# Reading a minibinder interface on a Janthinobacterium Dabb family protein

The target is a Dabb family protein from Janthinobacterium: MTCTSALRHIVLCDFLDGITSAKHAELVYEFSQLKHRIPGVRQFEWGPNVSPEGLDDGFTDCFTLTFDDAGARDVYLTHPAHLAFVEQLKPWLGRVLVFDYYPQEHPG

The starting design is a 71-residue minibinder: NDNLTPAEEFLNLVMAHINQIPSLKGARAFLEKFEREFKALFPGFSEERRRLFQGGVDLAWAELNRRIAAQ

The site centres on a helical stretch of the target from Ser21 to His36, with the loop residue Thr20 just before it and a strand carrying Trp46 and Pro48 alongside. It offers small side chains (Ser21, Ala22, Ala25), larger nonpolar and aromatic ones (Val28, Tyr29, Trp46) and an acidic pair (Glu26, Glu30). The binder meets it with three helices and a connecting loop.

All structures and binding changes here are computed predictions that have not been checked by measurement. Each design is made from the best one so far, the incumbent, and compared with it.

## 1. Leucine 13 to alanine

Against the incumbent, leucine 13 to alanine is predicted to lose on binding. Leu13, on the binder's first helix, rests against the target's Val28, Tyr29 and Trp46. Alanine keeps Val28 and Trp46 and picks up Ala25, but no longer reaches Tyr29.

Elsewhere, binder Pro6 meets target Tyr29, and binder His17 gains packing and a hydrogen bond with target His24. These gains apparently cannot replace leucine's nonpolar bulk, so Leu13 stays.

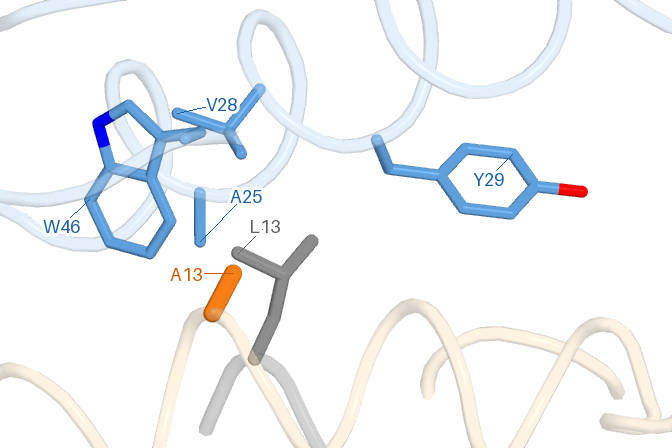
Leucine 13 to alanine, with the old side chain in gray, the new one in orange, and target Ala25, Val28, Tyr29 and Trp46 in blue. These views use one predicted model apiece and draw its polar contacts as dashes; the text counts only contacts that most of the models share.

## 2. Histidine 17 to leucine

The binder with histidine 17 to leucine is expected to bind far more avidly than the incumbent. His17, one turn along from Leu13, only grazes the target's His24 and Trp46, whereas leucine settles against Trp46. Binder Leu13 also gains target Ala25, and binder Gln20 reaches target Pro48.

A nonpolar side chain suits tryptophan's broad ring, and the neighbouring gains suggest that the whole first helix seats better. This design becomes the incumbent.

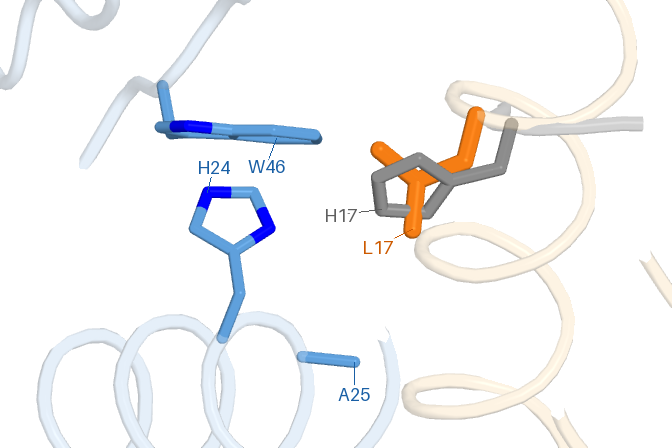
Histidine 17 to leucine, beside target His24, Ala25 and Trp46.

## 3. Phenylalanine 45 to histidine

The computed verdict on phenylalanine 45 to histidine is reduced binding. Phe45, in the loop between the binder's second and third helices, lies against target Glu26. Histidine trades that packing for a hydrogen bond, while binder Arg49 loses its salt bridge to Glu26 and comes near the target's like-charged Arg37.

A new hydrogen bond has to compete with water, and this one probably does not repay what is given up. Phe45 stays.

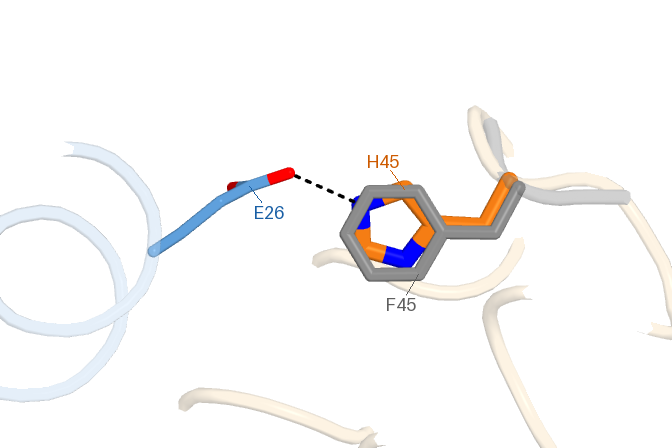
Phenylalanine 45 to histidine, beside target Glu26.

## 4. Leucine 13 to glycine

If leucine 13 to glycine is tested, it is expected to come out far behind the incumbent. Leucine now spans the target's Ala25, Val28, Tyr29 and Trp46, but glycine only brushes Trp46. Removing the side chain likely leaves a hollow in the interface, and glycine's flexibility may also loosen the helix. The incumbent holds.

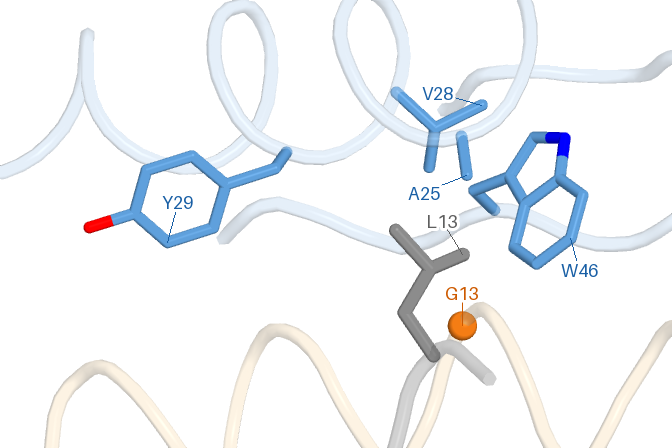
Leucine 13 to glycine, facing target Ala25, Val28, Tyr29 and Trp46.

## 5. Glutamate 37 to lysine

With glutamate 37 to lysine applied, predicted binding is sharply reduced. Glu37, on the binder's second helix, leans on target Thr20 and hydrogen bonds to the backbone of Ser21 and Ala22. This is the start of the target helix, where exposed backbone NH groups typically welcome a negative charge.

Lysine brings the opposite charge and cannot accept those bonds. That is a plausible cause, but the variant has no reliable modelled pose to inspect. Glu37 stays.

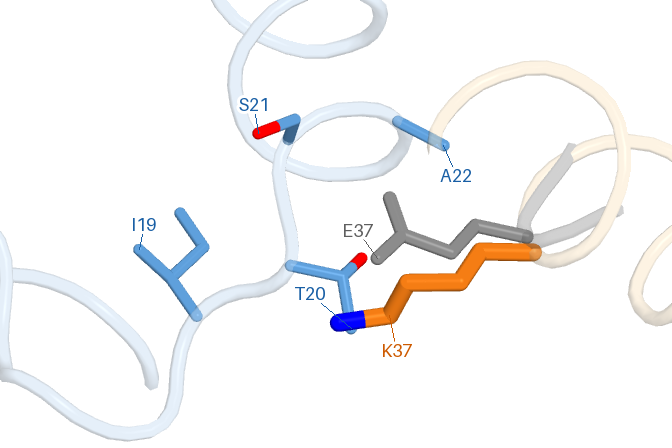
Glutamate 37 to lysine, laid onto the earlier design's pose near target Ile19, Thr20, Ser21 and Ala22.

## 6. Phenylalanine 34 to tyrosine

Against the incumbent, phenylalanine 34 to tyrosine loses heavily on predicted binding. Phe34, also on the second helix, covers the target's Ser21, Ala22 and Ala25, whose small side chains let a ring approach closely. The tyrosine variant cannot be placed with confidence. Its added hydroxyl may lack room or a polar partner, and the mutation is dropped.

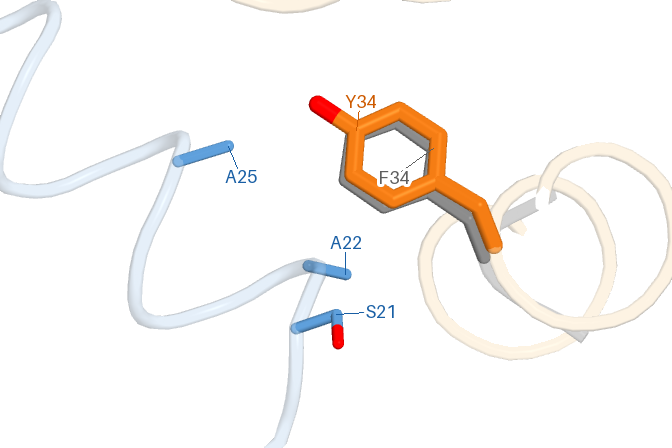
Phenylalanine 34 to tyrosine, with target Ser21, Ala22 and Ala25.

## 7. Arginine 49 to leucine and leucine 52 to isoleucine

The binder with arginine 49 to leucine and leucine 52 to isoleucine is expected to bind about as avidly as the incumbent. Both positions are on the third helix. Arg49's salt bridges to target Glu26 and Glu30 give way to a glancing contact with Tyr29, while Ile52 rests on Tyr29 as leucine does.

The tie suggests that these salt bridges add little net benefit, although the paired mutations could offset each other. Neither is carried forward.

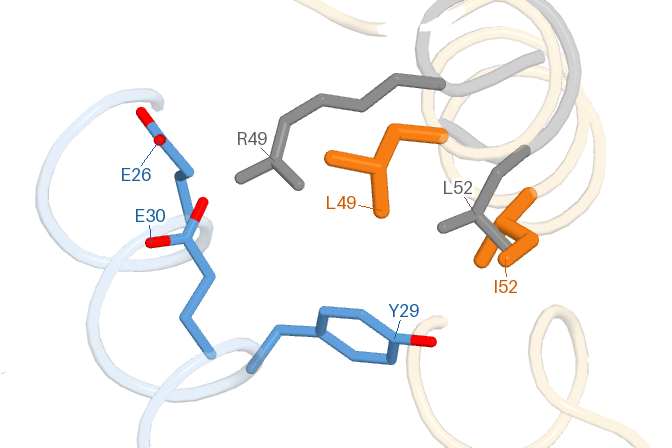
Arginine 49 to leucine and leucine 52 to isoleucine, near target Glu26, Tyr29 and Glu30.

## 8. Phenylalanine 38 to tryptophan

The computed verdict on phenylalanine 38 to tryptophan is greatly reduced binding. From the second helix, Phe38 touches the target's Ala22 and Glu26, and tryptophan keeps only Ala22. A larger ring making less contact suggests a poor fit for the available space. The incumbent is unchanged.

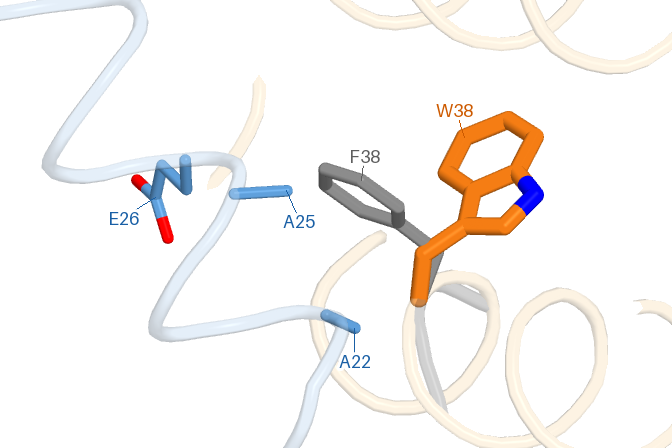
Phenylalanine 38 to tryptophan, beside target Ala22, Ala25 and Glu26.

## 9. Phenylalanine 34 to tyrosine and leucine 41 to phenylalanine

If phenylalanine 34 to tyrosine and leucine 41 to phenylalanine are tested together, they are expected to finish far behind the incumbent. Phe34 covers target Ser21, Ala22 and Ala25, and Leu41, two turns along, meets target Ala22 and Lys23. The double mutant yields no dependable pose.

Tyr34 fares badly alone, so this shows only that Phe41 does not rescue it. Both mutations are dropped.

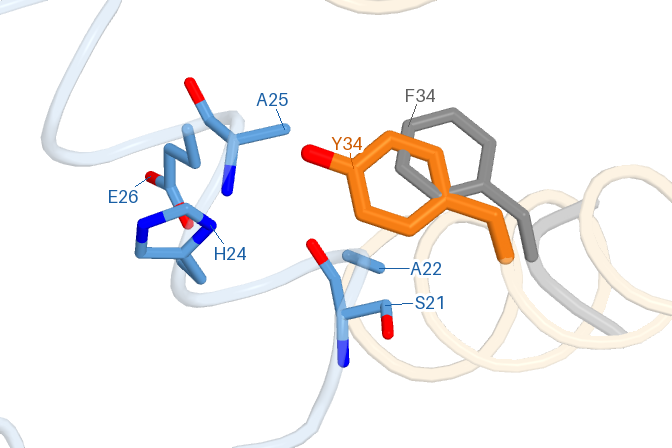
Phenylalanine 34 to tyrosine, laid onto the earlier design's pose near target Ser21, Ala22, His24, Ala25 and Glu26.

## 10. Glutamate 37 to alanine

With glutamate 37 to alanine applied, modelled binding falls steeply. Alanine's side chain cannot hydrogen bond to the backbone of target Ser21 and Ala22, and the binder's placement again becomes uncertain. Since alanine is small, neutral and comfortable in a helix, losing the carboxylate appears costly even without lysine's charge reversal. Glu37 is kept.

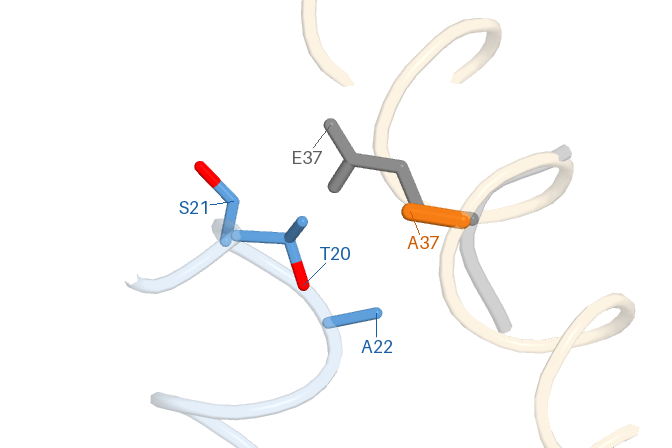
Glutamate 37 to alanine, laid onto the earlier design's pose by target Thr20, Ser21 and Ala22.

## 11. Phenylalanine 30 to histidine

Against the incumbent, phenylalanine 30 to histidine is predicted to lose by a wide margin. Phe30, on the second helix, sits against target Ser21, and histidine hydrogen bonds to that residue instead. This exchange alone hardly explains so large a loss. The phenyl ring may also support the binder's own fold. Phe30 stays.

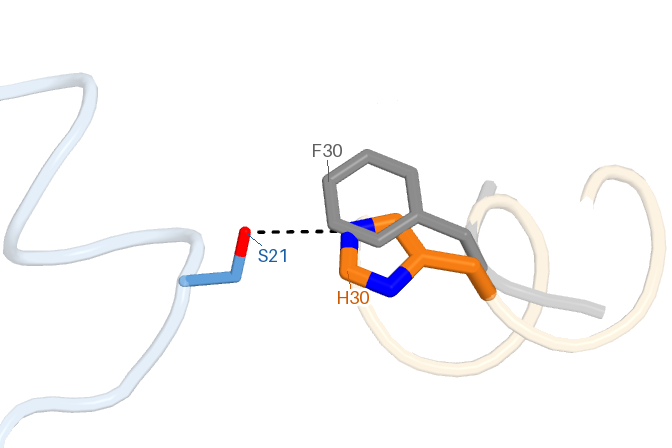
Phenylalanine 30 to histidine, next to target Ser21.

## 12. Leucine 17 to proline

The binder with leucine 17 to proline is expected to bind less avidly than the incumbent. Proline gives up target Trp46 and finds no lasting contact of its own. Binder Leu13 and Gln20 lose target Ala25 and Pro48 respectively, and binder Arg49 loses its bridge to target Glu26 and approaches target Arg37.

Proline lacks the backbone NH that a helix relies on, so distortion could explain these scattered losses. Leu17 remains.

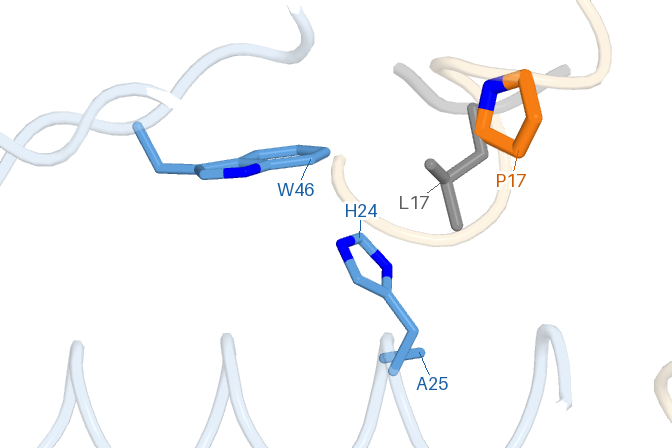
Leucine 17 to proline, with target His24, Ala25 and Trp46.

## 13. Leucine 13 to isoleucine and arginine 49 to lysine

The computed verdict on leucine 13 to isoleucine with arginine 49 to lysine is improved binding. Ile13 touches the same target residues as leucine: Ala25, Val28, Tyr29 and Trp46. Lys49 keeps the salt bridge to target Glu30 but not the one to Glu26.

These contacts do not explain the gain. Isoleucine's shape may fit more closely, but neither mutation is tried alone, so neither can take the credit. Both pass into the new incumbent.

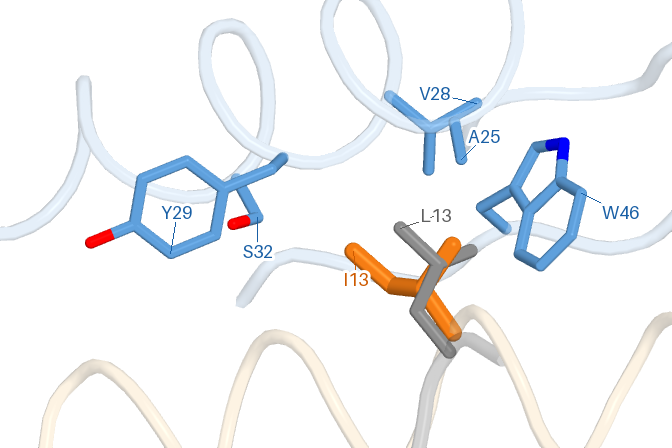
Leucine 13 to isoleucine, among target Ala25, Val28, Tyr29, Ser32 and Trp46.

## 14. Isoleucine 13 to asparagine

If isoleucine 13 to asparagine is tested, it is expected to trail the incumbent badly. Asparagine retains target Trp46 but loses Ala25, Val28 and Tyr29. Its amide is probably costly to bury against this largely nonpolar patch. Together with the alanine and glycine results, this points to a need for both bulk and hydrophobicity. Ile13 stays.

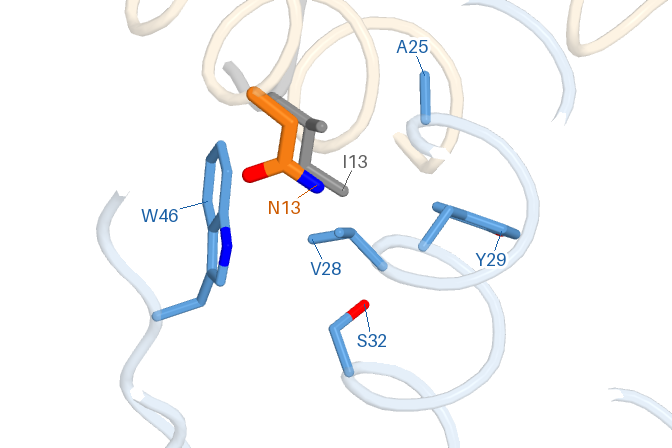
Isoleucine 13 to asparagine, facing target Ala25, Val28, Tyr29, Ser32 and Trp46.

## 15. Phenylalanine 34 to tryptophan

With phenylalanine 34 to tryptophan applied, predicted binding is much weaker. Tryptophan still covers target Ser21, Ala22 and Ala25 and even adds a hydrogen bond to the Ser21 backbone, but binder Phe38 loses touch with target Glu26.

The larger ring may push the second helix out of its best position. As with tyrosine, the likely lesson is that this spot has little room beyond a phenyl ring. Phe34 is kept.

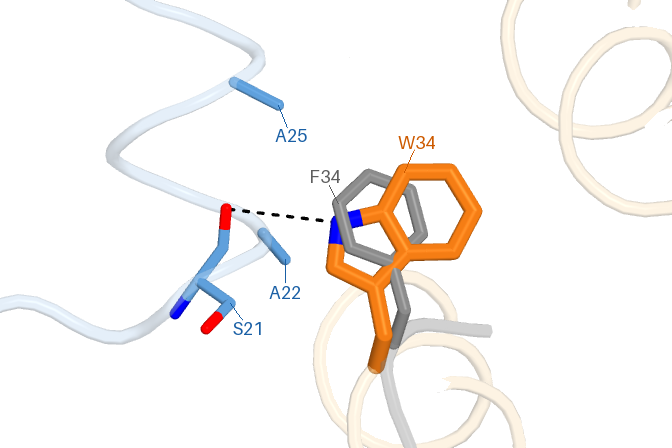
Phenylalanine 34 to tryptophan, over target Ser21, Ala22 and Ala25.

## 16. Glutamate 37 to threonine

Against the incumbent, glutamate 37 to threonine loses on modelled binding. Threonine touches target Thr20 and Ala22, but the hydrogen bonds to the Ser21 and Ala22 backbone disappear. Though polar, it is uncharged and probably too short to cap the target helix. Glu37 stays.

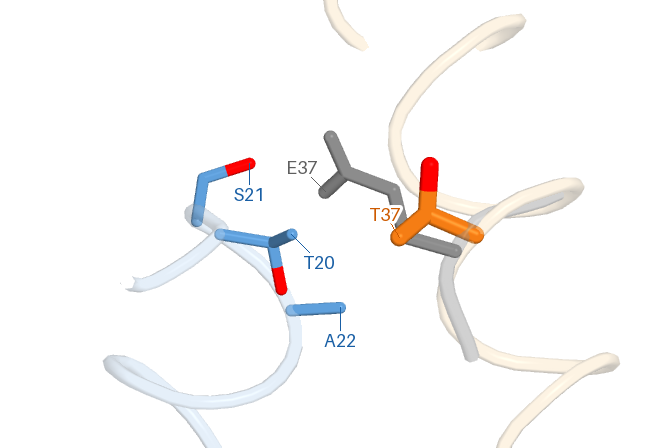
Glutamate 37 to threonine, beside target Thr20, Ser21 and Ala22.

## 17. Phenylalanine 38 to valine

The binder with phenylalanine 38 to valine is expected to bind more avidly than the incumbent. Valine keeps target Ala22 and gives up Glu26. Tryptophan shows the same pattern with the opposite outcome, so the lost contact cannot account for both.

Size is a likelier explanation, since a compact side chain may let its neighbours settle against the target. Val38 is carried forward.

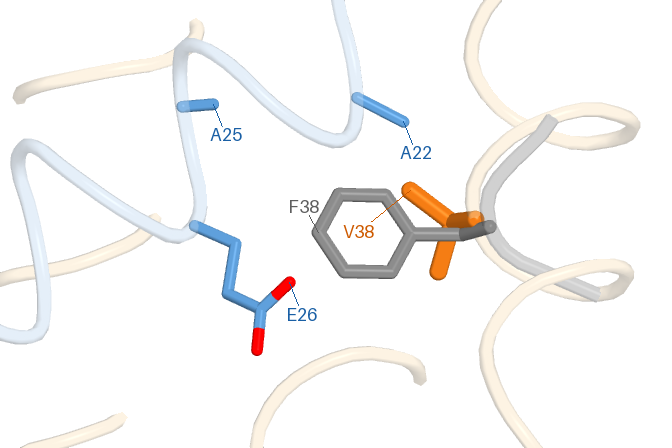
Phenylalanine 38 to valine, near target Ala22, Ala25 and Glu26.

## The best design and what this target wants

Design 17 ranks highest, with predicted binding far better than the start and a confidently modelled interface. It combines leucine 13 to isoleucine, histidine 17 to leucine, phenylalanine 38 to valine and arginine 49 to lysine.

Its sequence is: NDNLTPAEEFLNIVMALINQIPSLKGARAFLEKFEREVKALFPGFSEEKRRLFQGGVDLAWAELNRRIAAQ

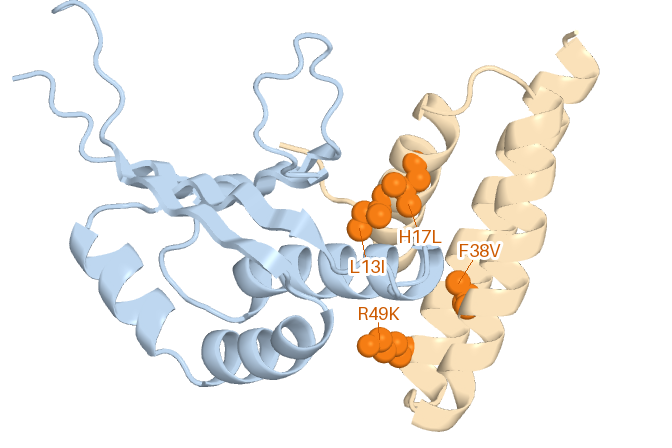
The whole final complex, with the target in pale blue, the binder in pale orange and the side chains that differ from the start as orange spheres.

On the binder's first helix, the predictions favor substantial aliphatic side chains: isoleucine or leucine at 13 for the target's Ala25, Val28, Tyr29 and Trp46, and leucine at 17 against Trp46. On the second helix, they favor phenylalanines at 30 and 34 over the target's small residues, glutamate at 37 for the exposed backbone at the start of the target helix, and a compact valine at 38.

In the binder's loop, phenylalanine is preferred to histidine at 45. Position 49 looks more tolerant, although its lysine bridges to target Glu26 and Glu30 in the final model. Binder Pro6, Phe10, Leu52 and Phe53 surround target Tyr29, but their individual contributions are untested.

The predictions argue against tiny or polar residues at binder position 13, proline at 17, larger rings at 34 or 38, and giving up the carboxylate at 37. They also warn against replacing a well-fitted phenyl ring for the sake of a hydrogen bond: at 30, 34 and 45, the variant that gains one is computed to bind worse.